# A nanobody against the Sphingomonas toxin CcdB

The target was the toxin CcdB from Sphingomonas. Its site combined strands, loops and short helical stretches, with hydrophobic side chains lying among acidic ones.

Target sequence: MARFDVHLMPSGDLALDCQSDQLEYLASRFTVPLVPEDEIASRIAVLHPTFEVSGERLVMATHLSGAVPARVLGTAIASLKAHEYEIQRALDTLTGY

Starting nanobody: QVQLQESGGGLVQAGGSLRLSCTTSGFTFSDYNLSWFRQAPGEEREFVGAINKSVSAAYYADSVKGRFTISRDNAKNTFYLQMNSLKTEDTAVYYCAAVRDNYRTGGVYDYWGQGTQVTVSS

Folding the sequences together gives this model.
Amino acid sequence: MARFDVHLMPSGDLALDCQSDQLEYLASRFTVPLVPEDEIASRIAVLHPTFEVSGERLVMATHLSGAVPARVLGTAIASLKAHEYEIQRALDTLTGY
Amino acid sequence: QVQLQESGGGLVQAGGSLRLSCTTSGFTFSDYNLSWFRQAPGEEREFVGAINKSVSAAYYADSVKGRFTISRDNAKNTFYLQMNSLKTEDTAVYYCAAVRDNYRTGGVYDYWGQGTQVTVSS
């Protein structure tokens, strides 16, 4: 698994892995849900960027980020590595940097 | 009124195949992730697999990976569990479940079906 991979969860939800690759040994991963655009009622453009995943436009729901056990992350279905600066900006916005 | 109805259960010999259906109504089919669970007598309910509402990707429990396939048919508001290479350990009541937005939480689903019995004989 690599940073910015998109994983399927047992719930069927999609999780964007935002954890540093140097912290791979931890039993948890820091993730952000990717959801359809209509599920974010009050989008803030920098905080909630939109990406194409498998032909679908999905929004990074950064305010719903959290840790999940690494073992429950399913197969990676895509990578958003090409969008790393936009993702990092969203995370910085959440944390105030 | 929301309904999830499983069908296609029955008796099958080990090594055989069976396809379960989950027909849904009363909600917008494309808004929900859909999951299969199973429960054998005297055991806790066990996750079998799930399919994402937006992309065509499915997650499988290790015990069924490579043998079971989940798919959906949006025109019929139905999703399926294709079970191949069945084992006696697969004997259980199979349930479908739907959840709209269950971020970072496990085990909380909005709607459940009533279940269909699958019995695998040796």
């Amino acid at each position: 698994m690599a940073r910015f991979d998109v994983h399927l969860m047992p719930s069927g939800d999609l999780a964007l892995d935002c954890q540093s690759d140097q912290l791979e040994y931890l039993a948890s991963r820091f993730t952000v849900p990717l959801v359809p655009e209509d599920e974010i009622a009050s989008r803030i453009a920098v905080l909630h960027p939109t990406f194409e995943v498998s032909g679908e436009r999905l929004v990074m729901a950064t305010h719903l980020s959290g840790a999940v056990p690494a073992r429950v992350l399913g197969t990676a279905i895509a990578s958003l590595k090409a969008h790393e600066y936009e993702i990092q900006r969203a995370l910085d916005t959440l944390t105030g940097y | 009124q929301v309904q999830l109805q499983e069908s296609g259960g029955g008796l099958v010999q080990a090594g055989g195949s069976l396809r379960l259906s989950c027909t849904t109504s009363g909600f917008t089919f494309s808004d929900y992730n859909l999951s299969w669970f199973r429960q054998a007598p005297g055991e806790e309910r066990e996750f079998v697999g799930a399919i994402n509402k937006s992309v065509s990707a499915a997650y499988y429990a290790d015990s069924v990976k490579g043998r079971f396939t989940i798919s959906r048919d949006n025109a019929k508001n139905t999703f399926y569990l294709q079970m191949n290479s069945l084992k006696t350990e697969d004997t259980a009541v199979y349930y479908c479940a739907a959840v709209r937005d269950n971020y970072r939480t496990g085990g909380v689903y909005d709607y459940w079906g009533q279940g269909t019995q699958v019995t695998v004989s040796s």

All structures and outcomes here came from computation, and none was measured. Numbering runs sequentially along each chain, not by an antibody scheme. Each mutant was made from, and compared with, the best design so far, called the reference.

## CDR2 and the target's Leu8 to Leu14 stretch

Swapping the binder's alanine 50 to tyrosine was strongly disfavored by the calculation. Alanine had only grazed the target's Leu8 and Pro10 to Gly12, and the mutant could not be placed reliably. A ring probably needed more room than this loop left.

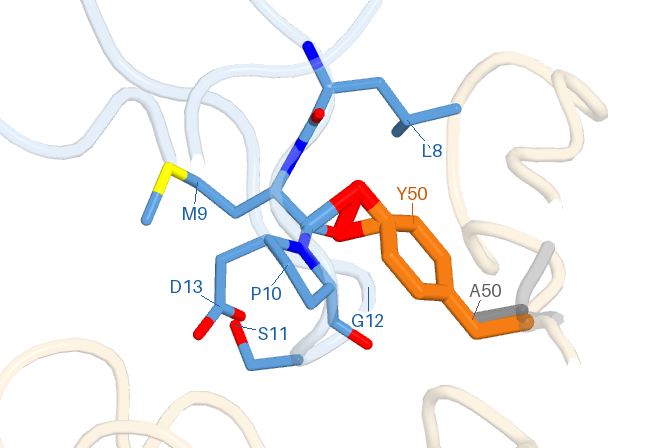
Alanine 50 (gray) to tyrosine (orange), with target residues Leu8 to Asp13 in blue. Dashes in these pictures mark polar contacts in a single prediction; only those that persist from model to model count as bonds in the text.

A double mutant, asparagine 52 to isoleucine with arginine 104 to serine in CDR3, ranked far lower. Asn52 had rested against the target's Leu8 and Leu14 and hydrogen-bonded to the Gly12 backbone, while Arg104 skimmed target residues Leu64 to Gly66. No dependable complex emerged to separate the effects.

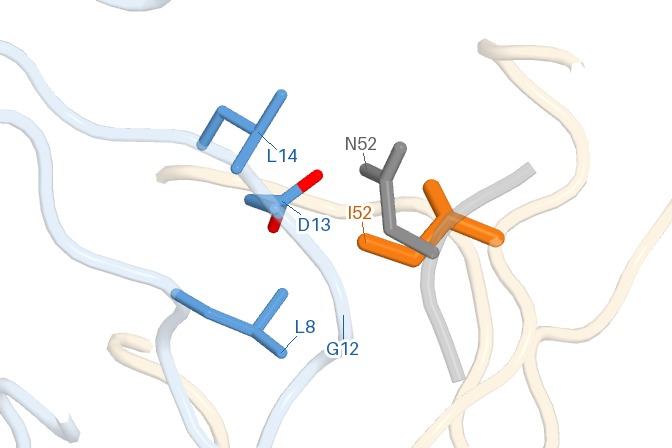
Asparagine 52 to isoleucine, beside the target's Leu8, Gly12 and Leu14.

Asparagine 52 to leucine, alone, was expected to hurt badly. Its binding geometry was uncertain, but leucine's similarly sized side chain cannot form hydrogen bonds, suggesting that the link to the target's Gly12 mattered.

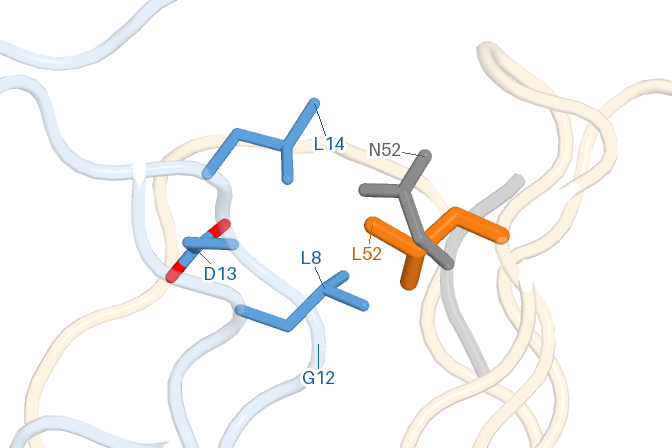
Asparagine 52 to leucine, near the target's Gly12 and Leu14.

Valine 55 to lysine was far inferior by the score. Valine had lain against the target's Leu14, Ser54 and Glu56. Despite that nearby acid, lysine yielded no credible arrangement, so compact hydrophobic packing may have counted for more than charge.

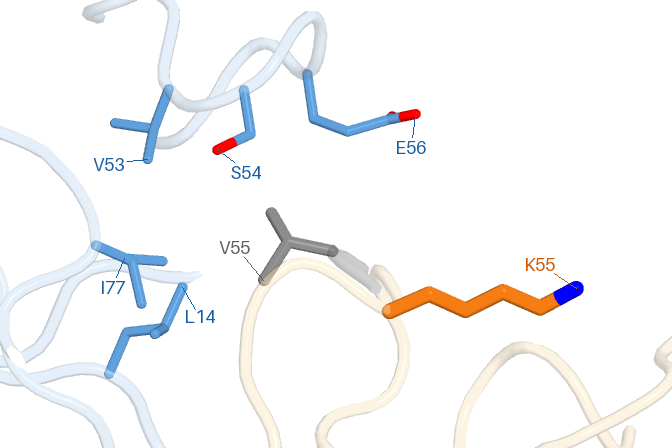
Valine 55 to lysine, overlaid on the earlier pose by the target's Leu14, Ser54 and Glu56.

The calculation strongly disfavored lysine 53 to arginine combined with alanine 57 to arginine. Lys53 had touched the target's Pro36 and formed a salt bridge with Glu39, and Ala57 had sat against the target's Ile77. Crowding near Ile77 was plausible, but with two swaps and no trustworthy model, the cause stayed open.

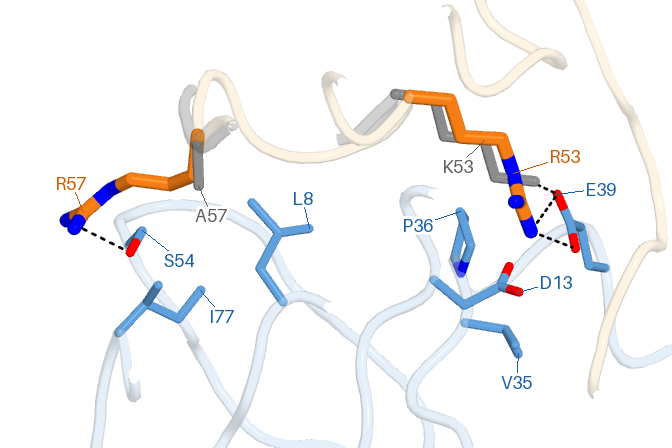
Lysine 53 and alanine 57, each to arginine, with the target's Pro36, Glu39 and Ile77.

## Around the target's Asp13 and Glu39

In CDR1, asparagine 33 to lysine ranked lower. Asparagine had hydrogen-bonded to the target's Ser11 backbone and to Asp13 while touching Gly12. Lysine formed a salt bridge with Asp13 but let go of Ser11 and Gly12, apparently a poor trade for a close fit along the loop.

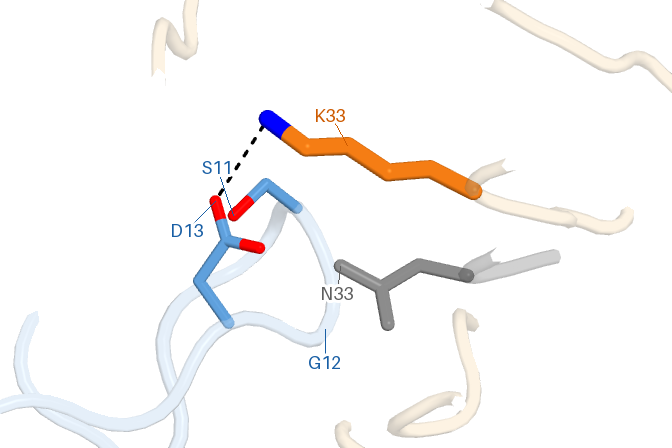
Asparagine 33 to lysine, facing the target's Ser11, Gly12 and Asp13.

Lysine 53 to isoleucine was predicted to destabilize the complex. The shorter, uncharged side chain lost both the target's Pro36 and the salt bridge to Glu39, the likely cost. The binder's Asn33 also shifted its hydrogen bond from the backbone of the target's Ser11 to that of Gly12.

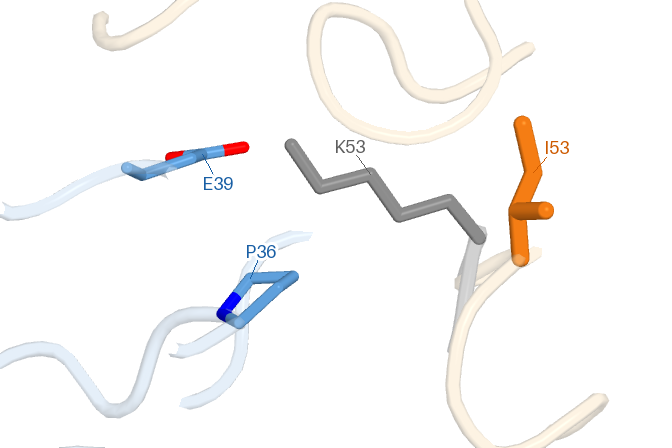
Lysine 53 to isoleucine, with the target's Pro36 and Glu39.

Asparagine 52 to aspartate, together with tyrosine 103 to phenylalanine in CDR3, ranked far lower. The first swap put negative charge beside the target's Gly12 backbone, and the second removed the hydroxyl from a ring touching the target's Asp13 and Pro33. The mutant had no convincing placement, and either swap could have been responsible.

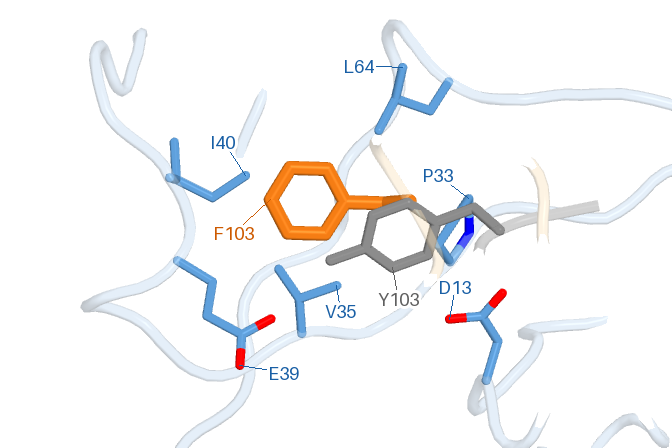
Tyrosine 103 to phenylalanine, near the target's Asp13 and Pro33.

Lysine 53 to arginine with arginine 104 to phenylalanine was favored by the calculation, and both swaps entered the reference. Arg53 preserved the contact with the target's Pro36 and the salt bridge to Glu39. Where Arg104 had hardly reached the target, Phe104 settled against its Leu64, Gly66 and Val68. This hydrophobic packing offered a plausible explanation, although neither swap was tested alone.

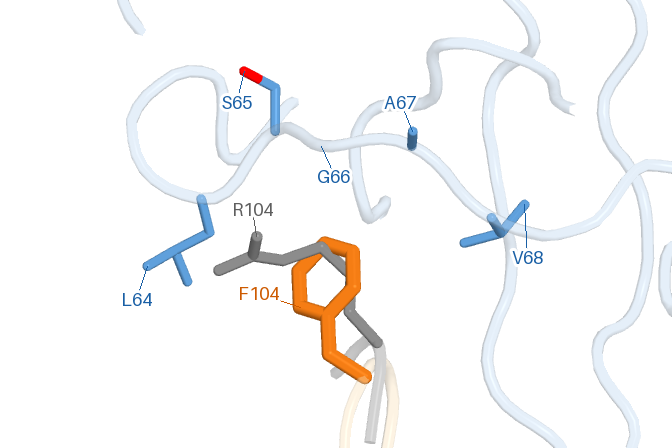
Arginine 104 to phenylalanine, alongside target residues Leu64 to Val68.

## The flanks of the target's Pro10 loop

Tyrosine 59 to phenylalanine, in CDR2, was expected to hurt. The ring still met the target's Leu8, Met9, Pro10 and Gly74, but the hydrogen bond to the Val72 backbone vanished, and the binder's Ala57 lost touch with the target's Leu8. The hydroxyl seemed to help seat this edge of the nanobody.

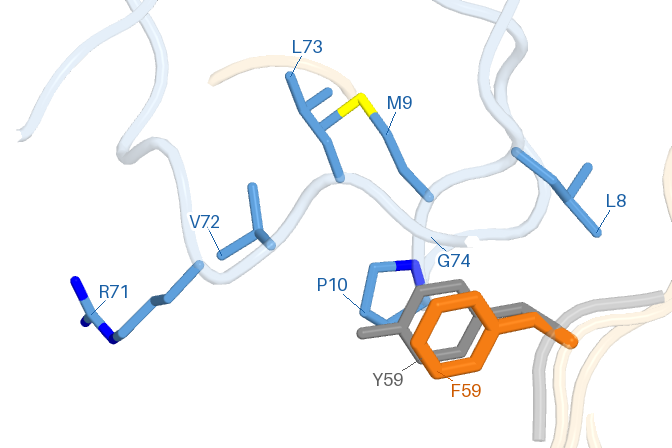
Tyrosine 59 to phenylalanine, among the target's Leu8, Pro10, Val72 and Gly74.

With arginine 53 to leucine, the design was far inferior by the score. Leucine could not replace the salt bridge to the target's Glu39, and no reliable complex was found. Like isoleucine before it, leucine pointed to a need for positive charge here.

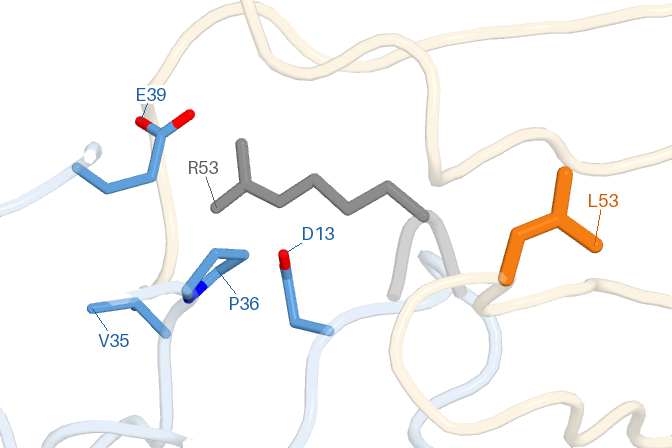
Arginine 53 to leucine, near the target's Pro36 and Glu39.

Aspartate 101 to phenylalanine, in CDR3, was predicted to stabilize the complex and was carried forward. Aspartate had made no lasting contact, whereas the ring lay against the target's Asp13, Pro33 and Leu64. The binder's Arg53 and Tyr59 also gained packing with the target's Glu39 and Val72, respectively. Covering hydrophobic surface and removing an acid from an acidic neighborhood may both have contributed.

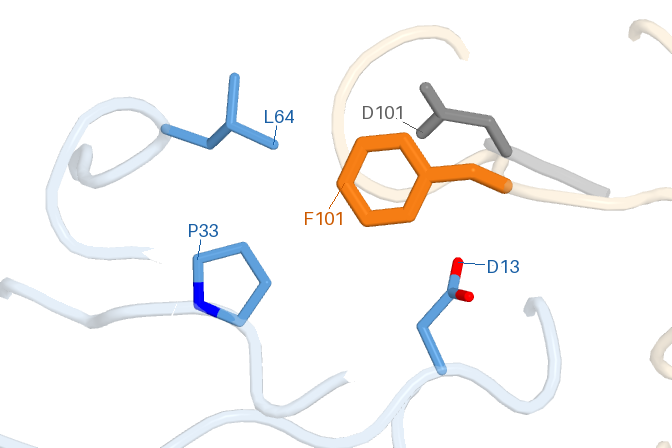
Aspartate 101 to phenylalanine, with the target's Asp13, Pro33 and Leu64.

Serine 56 to arginine, in CDR2, ranked far below the new reference. Serine had no persistent partner on the target and the mutant's position was unresolved, so the contacts did not explain this result.

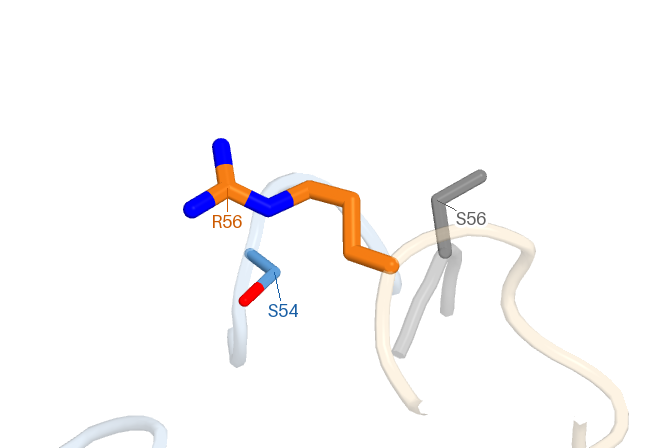
Serine 56 to arginine, overlaid on the earlier pose near the target's Ser54.

Tyrosine 59 to arginine was heavily disfavored. Arginine hydrogen-bonded to the backbones of the target's Leu8 and Val72 and still touched Leu8 and Pro10, but gave up packing with Met9, Val72 and Gly74. The binder's Arg53 and Phe101 also lost packing against the target's Glu39 and Leu64, respectively. Hydrogen bonding apparently could not make up for the ring's broad face.

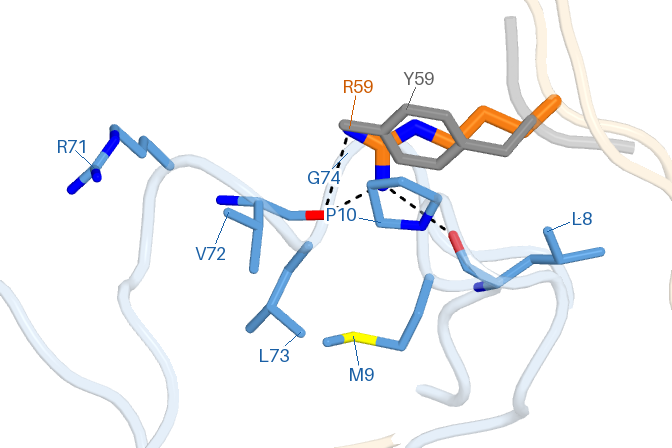
Tyrosine 59 to arginine, among the target's Leu8, Met9, Pro10 and Val72.

## CDR3 and the neighboring loops

Valine 55 to threonine plus tyrosine 103 to lysine was expected to hurt severely. In the reference, Tyr103 lay against the target's Met9, Asp13, Ala15 and Pro33, hydrogen-bonding to Thr31 and, through its own backbone, to Asp13. The mutant gave no dependable structure. Both swaps made packing residues more polar, and their shares of the loss were unknown.

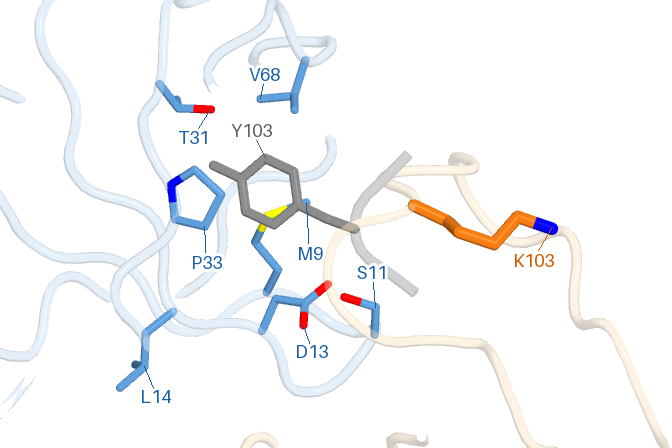
Tyrosine 103 to lysine, with the target's Met9, Asp13, Thr31 and Pro33.

Asparagine 33 to arginine ranked far lower, with no well-defined binding mode. As with lysine, a long cation was probably a poor substitute for the short amide that had bonded to the target's Ser11 and Asp13.

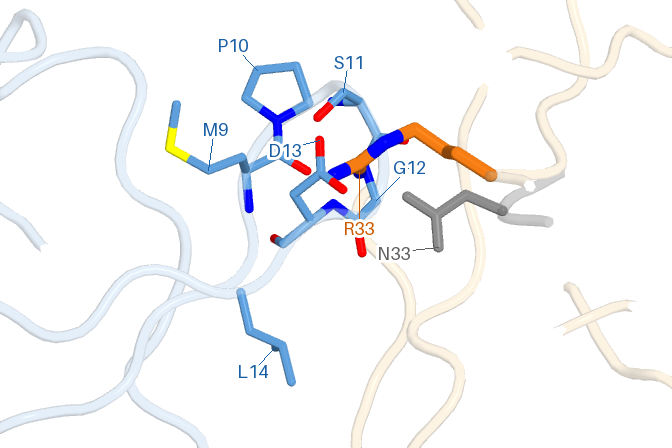
Asparagine 33 to arginine, overlaid on the earlier pose beside the target's Ser11 to Asp13.

Valine 55 to tyrosine with asparagine 102 to histidine was predicted to destabilize the complex greatly. Val55 had fitted against the target's Leu14, Ser54 and Glu56, and Asn102's backbone had hydrogen-bonded to the target's Asp13. Either larger side chain might have disturbed the fit, but the model was too uncertain to tell.

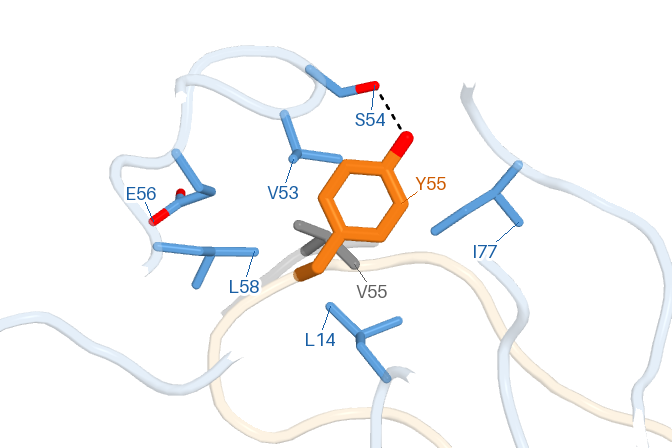
Valine 55 to tyrosine, by the target's Leu14, Ser54 and Glu56.

Threonine 105 to glycine was superior by the score and joined the reference. Neither residue made steady contact with the target, so the contacts gave no reason. Glycine's backbone freedom may have eased the CDR3 turn beside Phe104.

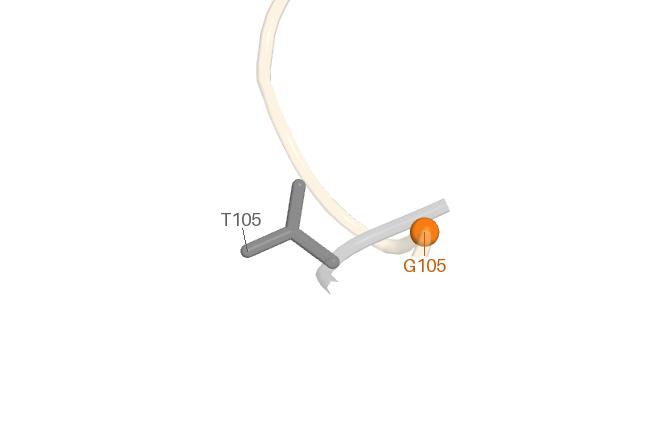
Threonine 105 to glycine, with no target residue near enough to draw.

The calculation disfavored phenylalanine 101 to leucine. The ring had packed against the target's Asp13, Pro33 and Leu64, while leucine only brushed Asp13, Val35 and Leu64. Hydrophobic character alone seemed insufficient without the ring's reach.

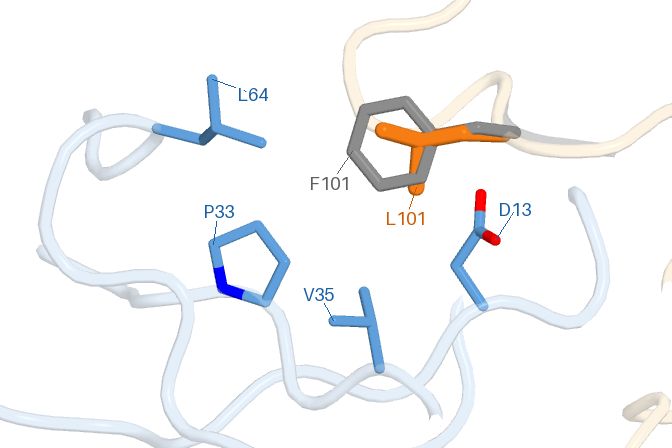
Phenylalanine 101 to leucine, with the target's Asp13, Pro33, Val35 and Leu64.

## The interface as a whole

The best design carried lysine 53 to arginine, aspartate 101 to phenylalanine, arginine 104 to phenylalanine and threonine 105 to glycine. It ranked far higher than the start, and its interface was predicted with confidence.

Final nanobody: QVQLQESGGGLVQAGGSLRLSCTTSGFTFSDYNLSWFRQAPGEEREFVGAINRSVSAAYYADSVKGRFTISRDNAKNTFYLQMNSLKTEDTAVYYCAAVRFNYFGGGVYDYWGQGTQVTVSS

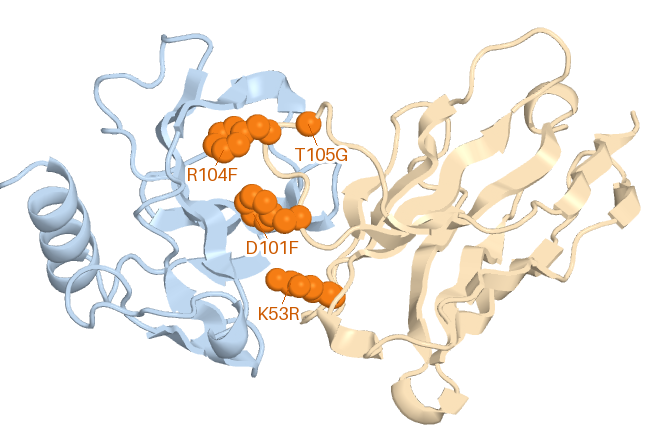
The final complex, with the target pale blue, the binder pale orange and the changed side chains as orange spheres.

The predictions favored short polar side chains along the target's Ser11 to Asp13, supplied by the binder's Asn33 and Asn52, with aromatic rings around them. Tyr59 offered both a ring and a hydroxyl for the target's Val72 backbone, while Phe101, Tyr103 and Phe104 covered the target's Pro33, Leu64 and Val68. Binder position 53 was best served by a long cation facing the target's Glu39, which the binder's Arg100 also bridged in the final model. Glycine was preferred to threonine at 105.

The predictions argued against large side chains at binder positions 50, 55 and 56, long cations at 33 and 59, and aliphatic replacements at 52, 53 and 101. Although the site carried several acids, no mutant that introduced a positive charge at a new position was favored.